# Changing an antibody against a Marivita HdeA/HdeB family protein

The target, an HdeA/HdeB family protein from Marivita (possibly one domain of it): MIRTAFATCALVLSLASPTVAQNAAKEAECRKQGQIATNIMSERKSGSNARRAERRVIRSLPDDANNYEVAIPALVAWIYSLPEDQMTPEVSNALYQACLAQ

The starting antibody Fv, numbered sequentially along each chain: VH: QVQLQQSGPRLVRPSQTLSLTCAISGDSTFKAVLLVSWIRQSPSRGLEWLGRTLYSVGGNNDYAVSVKSRITVNPDTSRNQFTLQLNSVTPEDTALYYCARIHPFFQALDIWGQGTLVTVSS VL: QSALTQPASVSGSPGQSITISCTGTSSDIGGYNFVSWYQQHPDKAPKVLLYEVSPRSSGVSSRFSGSKSGNTASLTISGLQAEDQADYHCSSVTRNGQQVFGGGTKLTVL

Predicted complex (target, then binder):
């Protein structure tokens, strides 16, 4: 007789409350906004001008972020106006944190 | 929190230039991602977007097709403000004028100024 | 003429649910998920309720919900209350970055 230990892993799933699920979705959305800023800074650091950066960043948008294409020109203009010593990961973190605060 | 405070004349004569100011105040640690739009409201037209600009040196401006021949929206980062100029006004430009922050990712007007009622009349 | 079409008025009784429609085109509501809804009480500036079709702005009651199908967005207010009596505006964005508004809907709570 084989006794299967049913102890288990199926109970690992703590049911997320609607509030916890909503916060996770918001965090994922806000992480996308931070990543867009990172991608724009990467283009500037690689020597792209603003127009090329705009096209390349729009083209690289993941399918679930294609709606952001209208925001990219203004964000590129902003990031390209920063002093070079201010092009740091704090730019992306600030956008992420501002998004979470909404 | 960012707050928008509006100022400008309330009476303007036909053919003159309407000039309004929107001052930015509050915690501005990260002001550089600030898009400001101008919106007006009248009984006959409802809410009407006029234009927007980026709060940065050099700006980045878009204007509504309906007013683009007469409008200028400028950032003034040295004074923490935006300006609206609308040239050659007529009585049909009589409206309640708002400035509002537009969220660059959500495209939502999430902070509004208090409004300035401008009358265009002889 | 408003770029987006809303009913001029809607009415409901306390406790009912009402829905306000906002119809645009494939170049705005149909093309992007940048639908926003604003509540405006008399003599007050508009206040954002919803953005990106359905997410609620901070502090907005869960009685407010939004959806979109094709070129039409909808705001639903459940459990209608007297303070919900206000003007409601929808907005969207076109491909070239123009903000567009509906004509507004006056909600009367009877």
């Amino acid at each position: 007789m084989i006794r299967t230990a049913f102890a288990t892993c199926a109970l690992v799933l703590s049911l997320a409350s609607p509030t916890v699920a909503q916060n996770a979705a918001k965090e994922a959305e806000c992480r996308k906004q931070g990543q867009i800023a990172t991608n724009i800074m990467s283009e500037r650091k690689s020597g792209s001008n603003a127009r090329r950066a705009e096209r390349r960043v729009i083209r690289s948008l993941p399918d679930d972020a294609n709606n952001y294409e209208v925001a990219i020109p203004a964000l590129v203009a902003w990031i390209y106006s920063l002093p070079e010593d201010q092009m740091t990961p704090e730019v992306s973190n600030a956008l992420y944190q501002a998004c979470l605060a909404q | 929190q960012v707050q928008l405070q509006q100022s400008g004349p309330r009476l303007v004569r036909p053919s003159q230039t309407l000039s309004l100011t929107c001052a930015i105040s509050g915690d501005s640690t990260f002001k550089a991602v600030l898009l400001v739009s101008w919106i007006r409201q009248s009984p006959s037209r409802g809410l009407e977007w006029l234009g927007r600009t980026l709060y940065s040196v050099g700006g980045n401006n878009d204007y509504a097709v309906s007013v683009k021949s007469r409008i200028t929206v400028n950032p003034d980062t040295s004074r923490n403000q935006f300006t609206l100029q609308l040239n050659s006004v007529t009585p049909e430009d009589t409206a309640l004028y708002y400035c509002a922050r537009i969220h660059p990712f959500f495209q939502a007007l999430d902070i509004w100024g208090q409004g300035t009622l401008v009358t265009v009349s002889s | 003429q408003s770029a987006l079409t809303q009913p001029a008025s809607v009415s409901g009784s306390p406790g009912q649910s009402i829905t306000i429609s906002c119809t645009g085109t494939s170049s705005d509501i149909g093309g992007y998920n940048f639908v926003s809804w604003y509540q405006q009480h008399p003599d007050k500036a508009p206040k954002v309720l919803l953005y990106e079709v359905s997410p609620r702005s901070s502090g907005v009651s869960s009685r407010f919900s939004g959806s979109k199908s094709g070129n039409t967005a909808s705001l639903t207010i459940s459990g209608l209350q007297a303070e919900d009596q206000a003007d409601y505006h929808c907005s969207s964005v076109t491909r070239n970055g123009q903000q567009v508004f509906g004509g507004g809907t006056k909600l009367t709570v009877l």

All structures and binding outcomes here are predictions, with no measurements behind them.

## Design 1

What happens on changing VH valine 33 to leucine and VH histidine 103 to phenylalanine?

Prediction: Computed binding is about unchanged, and the starting design remains the running best. In CDR-H1, Leu33 keeps valine's contact with target Trp78 and also reaches Ala94 and Leu95. In CDR-H3, position 103 trades target Gln102 for Ala98, while VH Pro104 loses target Leu75. The gains and losses may cancel.

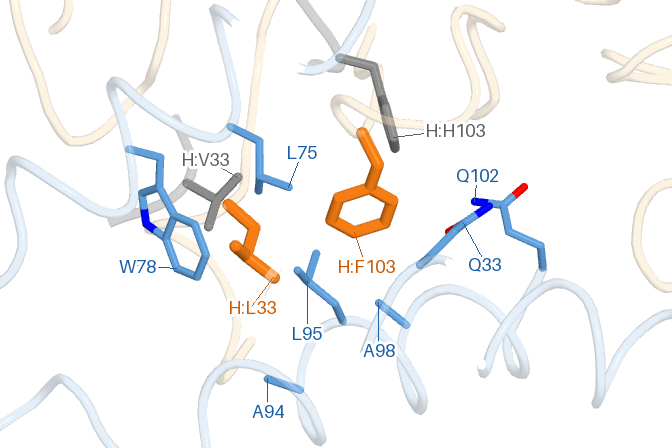
VH valine 33 to leucine and histidine 103 to phenylalanine, with old side chains gray, new ones orange, and target residues including Trp78, Ala98 and Gln102 blue. In every panel, a dashed line is a polar contact in that particular model; a bond that most other predictions lack is treated as absent in the text.

## Design 2

What follows from changing VH serine 56 to threonine, along with VL glycine 31 to tyrosine, tyrosine 32 to threonine and phenylalanine 34 to tyrosine?

Prediction: The predicted effect is neutral, so nothing carries forward. In CDR-L1, Tyr32 lies against target Glu69 and Val70 and hydrogen-bonds to Glu69. Thr32 only grazes Val70, but the new VL Tyr31 bonds to Glu69, possibly compensating. VL Tyr34 exchanges packing on target Tyr68 for a hydrogen bond to the Asn67 backbone. VH Thr56, like serine, hardly reaches target Ser81.

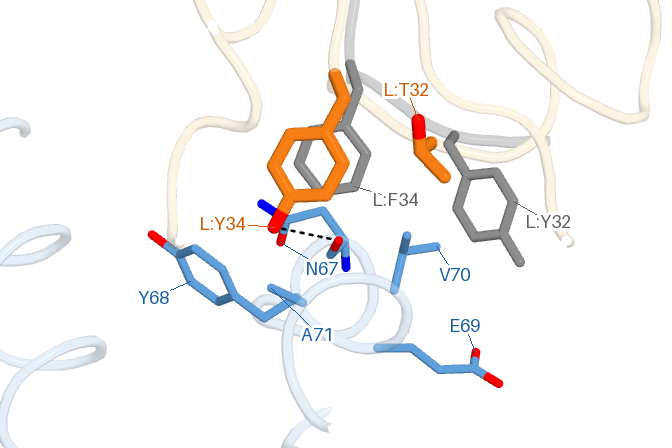
VL phenylalanine 34 to tyrosine and tyrosine 32 to threonine, beside target Asn67 through Ala71.

## Design 3

How does binding respond to changing VH alanine 32 to glycine and VL tyrosine 32 to asparagine?

Prediction: Computed binding goes down, and both changes are dropped. No reliable pose emerges, so the new contacts are unknown. VH Ala32 has no lasting target contact, which suggests that the cost lies in removing the VL ring from target Glu69 and Val70, though glycine could also loosen CDR-H1.

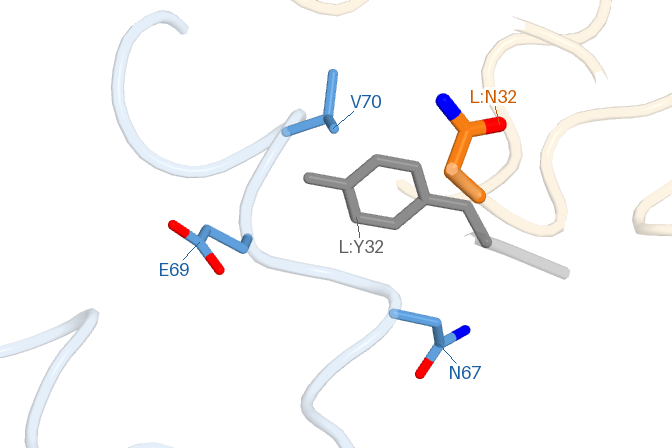
VL tyrosine 32 to asparagine, near target Asn67, Glu69 and Val70.

## Design 4

What does changing VH phenylalanine 105 to asparagine do?

Prediction: Predicted affinity is far lower, so phenylalanine stays. This CDR-H3 ring nestles among target Gln33, Ile36, Tyr68 and Leu75, whereas the variant cannot be placed with confidence. A small polar amide probably cannot fill such a largely hydrophobic site.

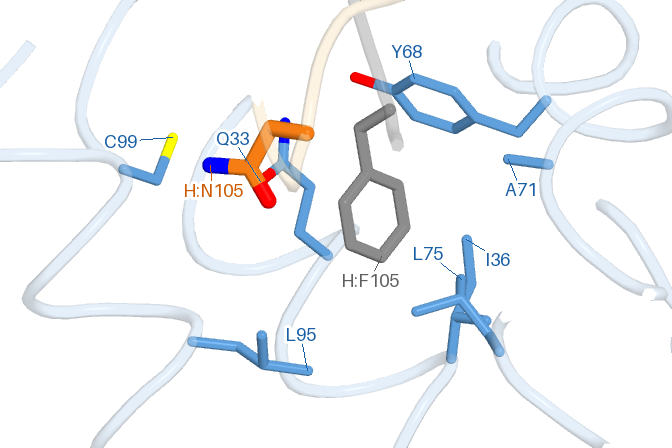
VH phenylalanine 105 to asparagine, overlaid on the earlier pose among target Gln33, Ile36, Tyr68 and Leu75.

## Design 5

What comes of changing VL tyrosine 32 to valine and VL asparagine 33 to leucine?

Prediction: Predicted binding is reduced, leaving the starting design as the running best. Valine lacks the ring and hydroxyl that Tyr32 offers target Glu69 and Val70. VL Asn33 bonds to target Asn67 through its own backbone, which leucine could in principle still do. The new pose is too uncertain to check this, and either change could be responsible.

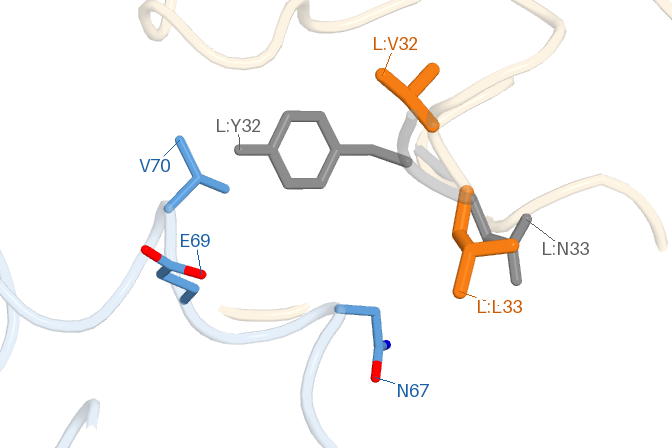
VL tyrosine 32 to valine and asparagine 33 to leucine, with target Asn67, Glu69 and Val70.

## Design 6

What is the effect of changing VH asparagine 60 to phenylalanine?

Prediction: The predicted effect is positive, and this becomes the running best. In CDR-H2, Asn60 meets only target Ala77, while Phe60 covers Pro73, Ala74 and Ala77. These small nonpolar residues probably give the ring a helix surface to lie against and shield from water. Elsewhere, VH Val57 gains target Ser81 and VH Pro104 loses target Leu75.

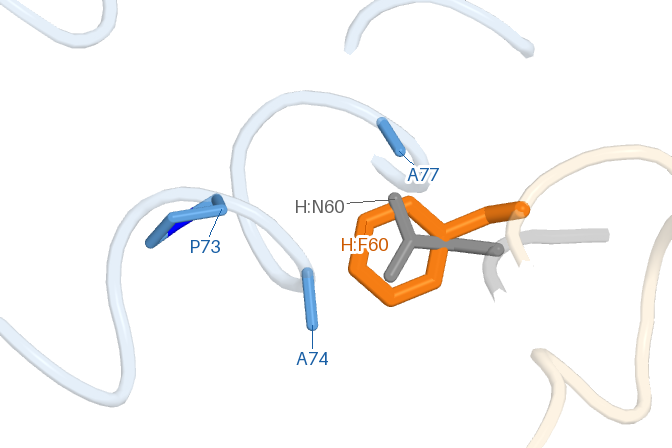
VH asparagine 60 to phenylalanine, beside target Pro73, Ala74 and Ala77.

## Design 7

How does the design fare on changing VL tyrosine 32 to phenylalanine and VL phenylalanine 34 to leucine?

Prediction: Predicted affinity is much higher, and both changes join the running best. Phe32 gives up the hydrogen bond to target Glu69 but still packs against Glu69 and Val70, and adds Asn66. Leu34 keeps target Asn67 and Val70 while releasing Tyr68. VL Arg95 now meets target Glu69, and VL Glu52 is no longer close to the like-charged target Glu29. The loop may fit better with these nonpolar side chains, but neither change can be credited alone.

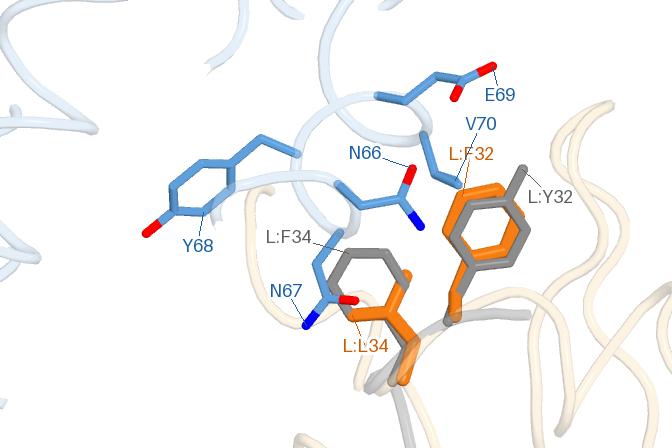
VL tyrosine 32 to phenylalanine and phenylalanine 34 to leucine, along target Asn66 through Val70.

## Design 8

What results from changing VH leucine 54 to alanine and VH glycine 58 to proline?

Prediction: Computed binding goes down sharply, and the running best stands. Leu54 rests on target Ala77 and Trp78, which alanine fails to reach, and Pro58 loses glycine's faint contact with target Ser81. Contacts also rearrange in other loops. Lost hydrophobic packing is a plausible cause, although proline may distort CDR-H2 as well.

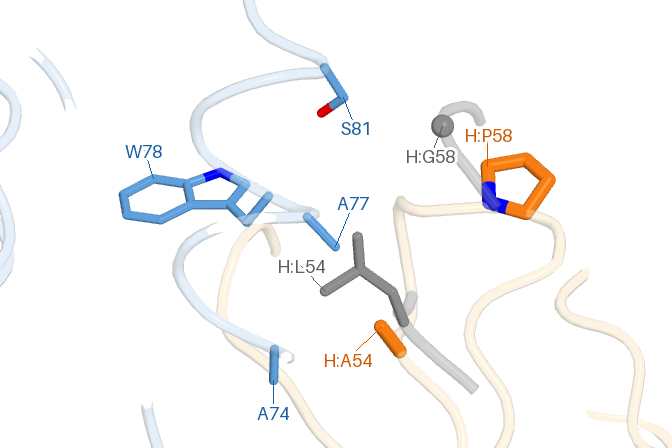
VH leucine 54 to alanine and glycine 58 to proline, near target Ala77, Trp78 and Ser81.

## Design 9

In the current running best, what does changing VH phenylalanine 105 to asparagine do?

Prediction: Predicted binding is again greatly reduced, and the change is discarded. Here Phe105 contacts target Gln33, Tyr68, Leu75 and Leu95, while the asparagine variant has no trustworthy pose. The gains made elsewhere apparently cannot replace this ring.

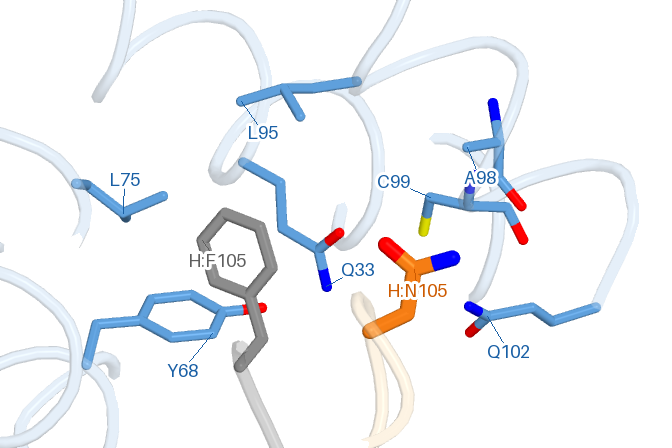
VH phenylalanine 105 to asparagine, superimposed on the earlier pose with target Gln33, Tyr68, Leu75 and Leu95.

## Design 10

What about changing VH phenylalanine 105 to tyrosine?

Prediction: The predicted effect is strongly negative, so Phe105 remains. Tyrosine keeps target Gln33, Tyr68 and Leu75 and hydrogen-bonds to the Gln33 backbone, but it loses Leu95 and the pose shifts. The site seems unable to take an added hydroxyl without disturbing the fit.

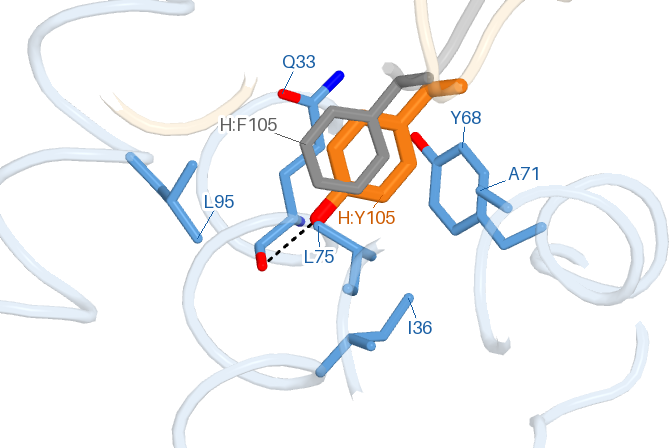
VH phenylalanine 105 to tyrosine, among target Gln33, Tyr68, Leu75 and Leu95.

## Design 11

How does changing VH phenylalanine 60 to serine affect binding?

Prediction: Predicted affinity is lower, and the running best keeps Phe60. Where the ring spans target Pro73, Ala74 and Ala77, serine merely brushes Ala77. VL Glu52 also returns close to target Glu29. Like asparagine, serine is probably too small and polar to cover this patch.

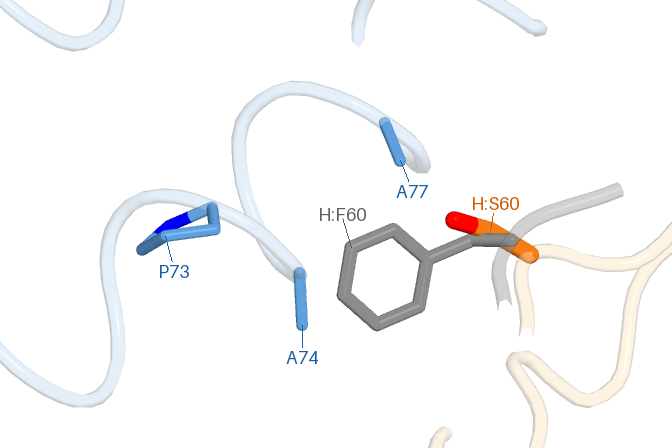
VH phenylalanine 60 to serine, beside target Pro73, Ala74 and Ala77.

## Design 12

What happens when VH takes alanine 32 to leucine, valine 33 to leucine, valine 36 to tryptophan and phenylalanine 106 to serine?

Prediction: Computed binding goes up, and all four changes enter the running best. Val33 has no stable contact in the preceding pose, whereas Leu33 packs against target Trp78, Ala94, Leu95 and Ala98. Ser106 replaces ring packing on target Gln102 with a hydrogen bond, and VH His103 gains one to the backbone of target Ala98. Leu32 just skims target Trp78, and position 36 stays out of contact. Leu33 may contribute, but it also appears in the neutral Design 1 and is never tested alone.

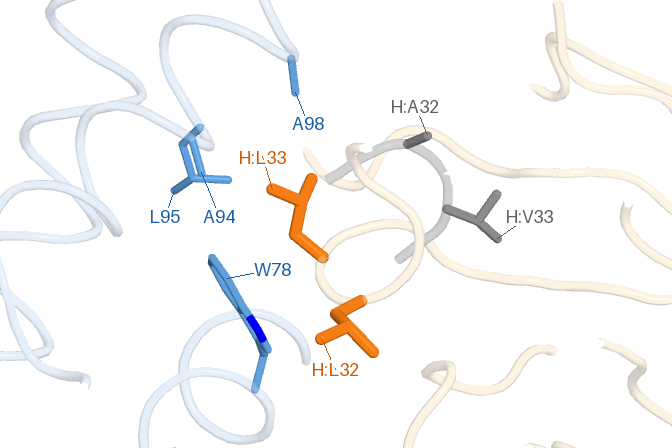
VH valine 33 to leucine and alanine 32 to leucine, with the old binder laid onto the new pose near target Trp78, Ala94, Leu95 and Ala98.

## Design 13

What follows from changing VH serine 56 to asparagine?

Prediction: Predicted binding is reduced, so serine is retained. Ser56 in CDR-H2 scarcely meets target Ser81, while Asn56 hydrogen-bonds to it. The contacts do not explain the decline.

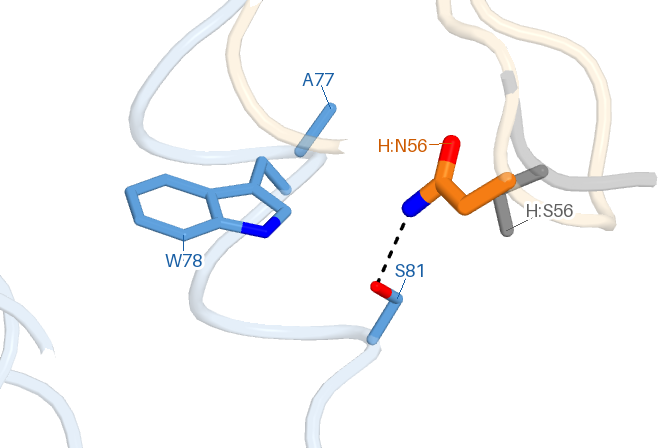
VH serine 56 to asparagine, near target Ala77, Trp78 and Ser81.

## Design 14

What is the combined effect of changing VH leucine 35 to methionine and, in VL, phenylalanine 32 to threonine, leucine 34 to tyrosine and arginine 95 to alanine?

Prediction: Predicted affinity is far lower, and none is kept. Thr32 loses the ring's contacts with target Asn66, Glu69 and Val70, and Ala95 in CDR-L3 loses arginine's salt bridge to target Glu69. Met35 retains little of leucine's contact with target Ala74. New hydrogen bonds, including those from VL Tyr34 to the target backbone at Asn67 and Tyr68, apparently cannot offset these losses, whose separate costs are unknown.

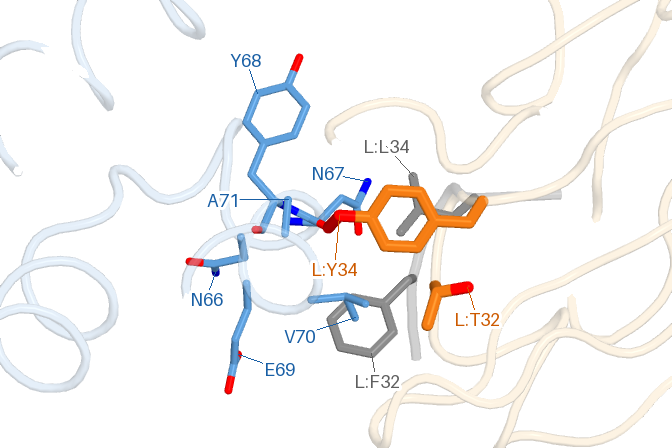
VL leucine 34 to tyrosine and phenylalanine 32 to threonine, along target Asn66 through Ala71.

## Design 15

What does changing VH proline 104 to leucine do?

Prediction: The predicted effect is negative, and proline stays. Pro104 touches target Leu75. Leucine adds target Ala71, but VH Leu35 loses target Ala74. Proline's rigidity may help shape CDR-H3 next to Phe105, and that could matter more than extra reach.

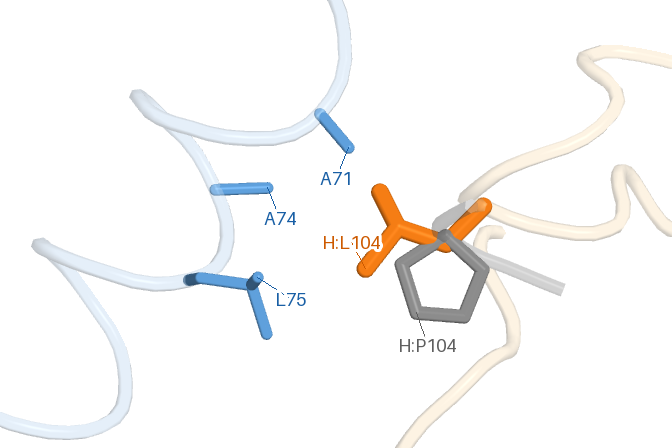
VH proline 104 to leucine, beside target Ala71, Ala74 and Leu75.

## Design 16

What if VH serine 56 to asparagine is paired with VH proline 104 to leucine?

Prediction: Computed binding goes down, so the running best holds. Leu104 again reaches target Ala71 and Leu75, while Asn56 makes no lasting contact. Despite new packing on target Trp78, VH Leu35 loses target Ala74, VH Phe105 loses target Ile36, and VH His103 loses its bond to target Ala98. This is consistent with a disturbed CDR-H3.

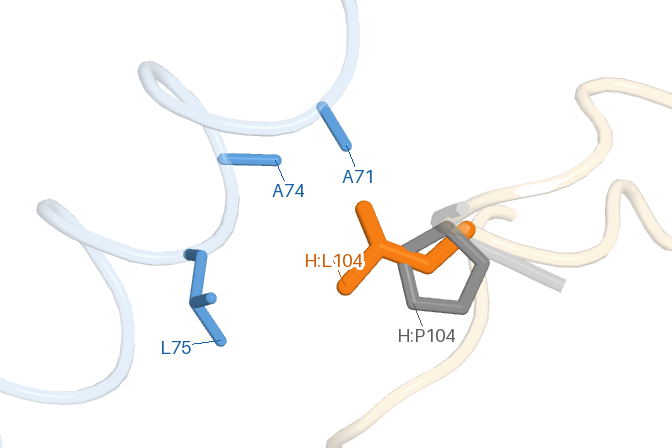
VH proline 104 to leucine, with target Ala71, Ala74 and Leu75.

## Design 17

How does binding respond to changing VH valine 57 to alanine and VH proline 104 to leucine?

Prediction: Predicted binding is reduced, and both changes are set aside. Neither residue at position 57 steadily engages the target. Leu104 adds target Ala71, while VH Leu33 loses target Ala98. Removing proline is the likelier cause, since that change also lowers predicted affinity alone.

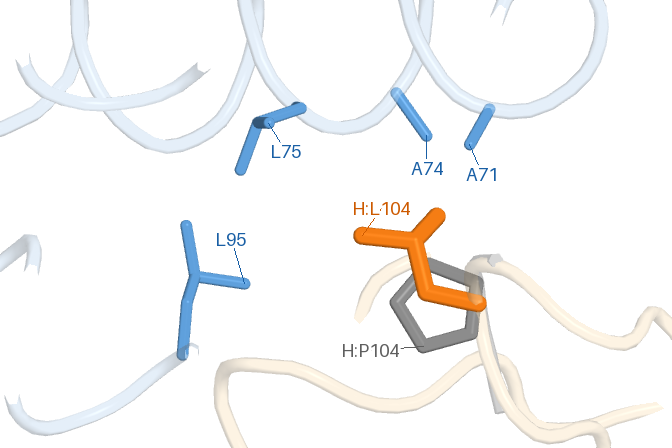
VH proline 104 to leucine, near target Ala71, Ala74, Leu75 and Leu95.

## The overall best

Design 12 is the overall best, with a confidently modelled interface and far higher predicted affinity than the start. It carries VH Leu32, Leu33, Trp36, Phe60 and Ser106, with VL Phe32 and Leu34.

Its sequence: VH: QVQLQQSGPRLVRPSQTLSLTCAISGDSTFKLLLLWSWIRQSPSRGLEWLGRTLYSVGGFNDYAVSVKSRITVNPDTSRNQFTLQLNSVTPEDTALYYCARIHPFSQALDIWGQGTLVTVSS VL: QSALTQPASVSGSPGQSITISCTGTSSDIGGFNLVSWYQQHPDKAPKVLLYEVSPRSSGVSSRFSGSKSGNTASLTISGLQAEDQADYHCSSVTRNGQQVFGGGTKLTVL

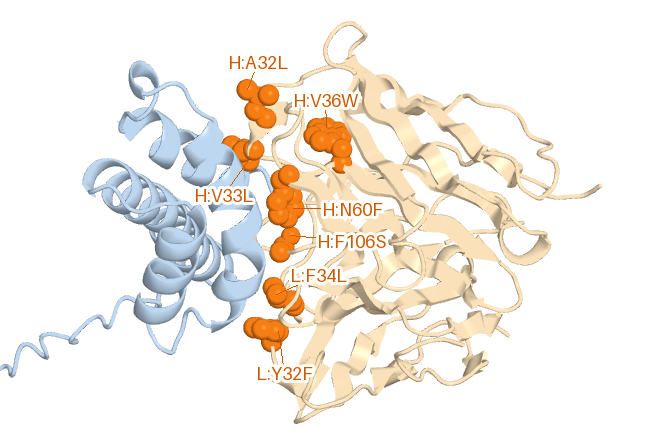
The final complex, with the target pale blue, the binder pale orange and side chains that differ from the start as orange spheres.

## What this target wants from a binder

The predictions favor well-fitted nonpolar side chains against the target's helices. Single changes give the clearest evidence: phenylalanine at VH 105 among target Gln33, Ile36, Tyr68, Leu75 and Leu95, proline beside it at VH 104, and phenylalanine at VH 60 over target Pro73, Ala74 and Ala77.

Grouped changes suggest leucines at VH 33 and 54 around target Trp78. They also support VL Phe32 and Leu34 along target Asn66 to Val70, with VL Arg95 pairing with target Glu69.

The predictions argue against small polar residues at VH 60 or 105, tyrosine at VH 105, leucine at VH 104, asparagine at VH 56, and leaving VL 31 and 32 without an aromatic ring. An added hydrogen bond does not reliably raise predicted affinity, especially when packing is lost with it.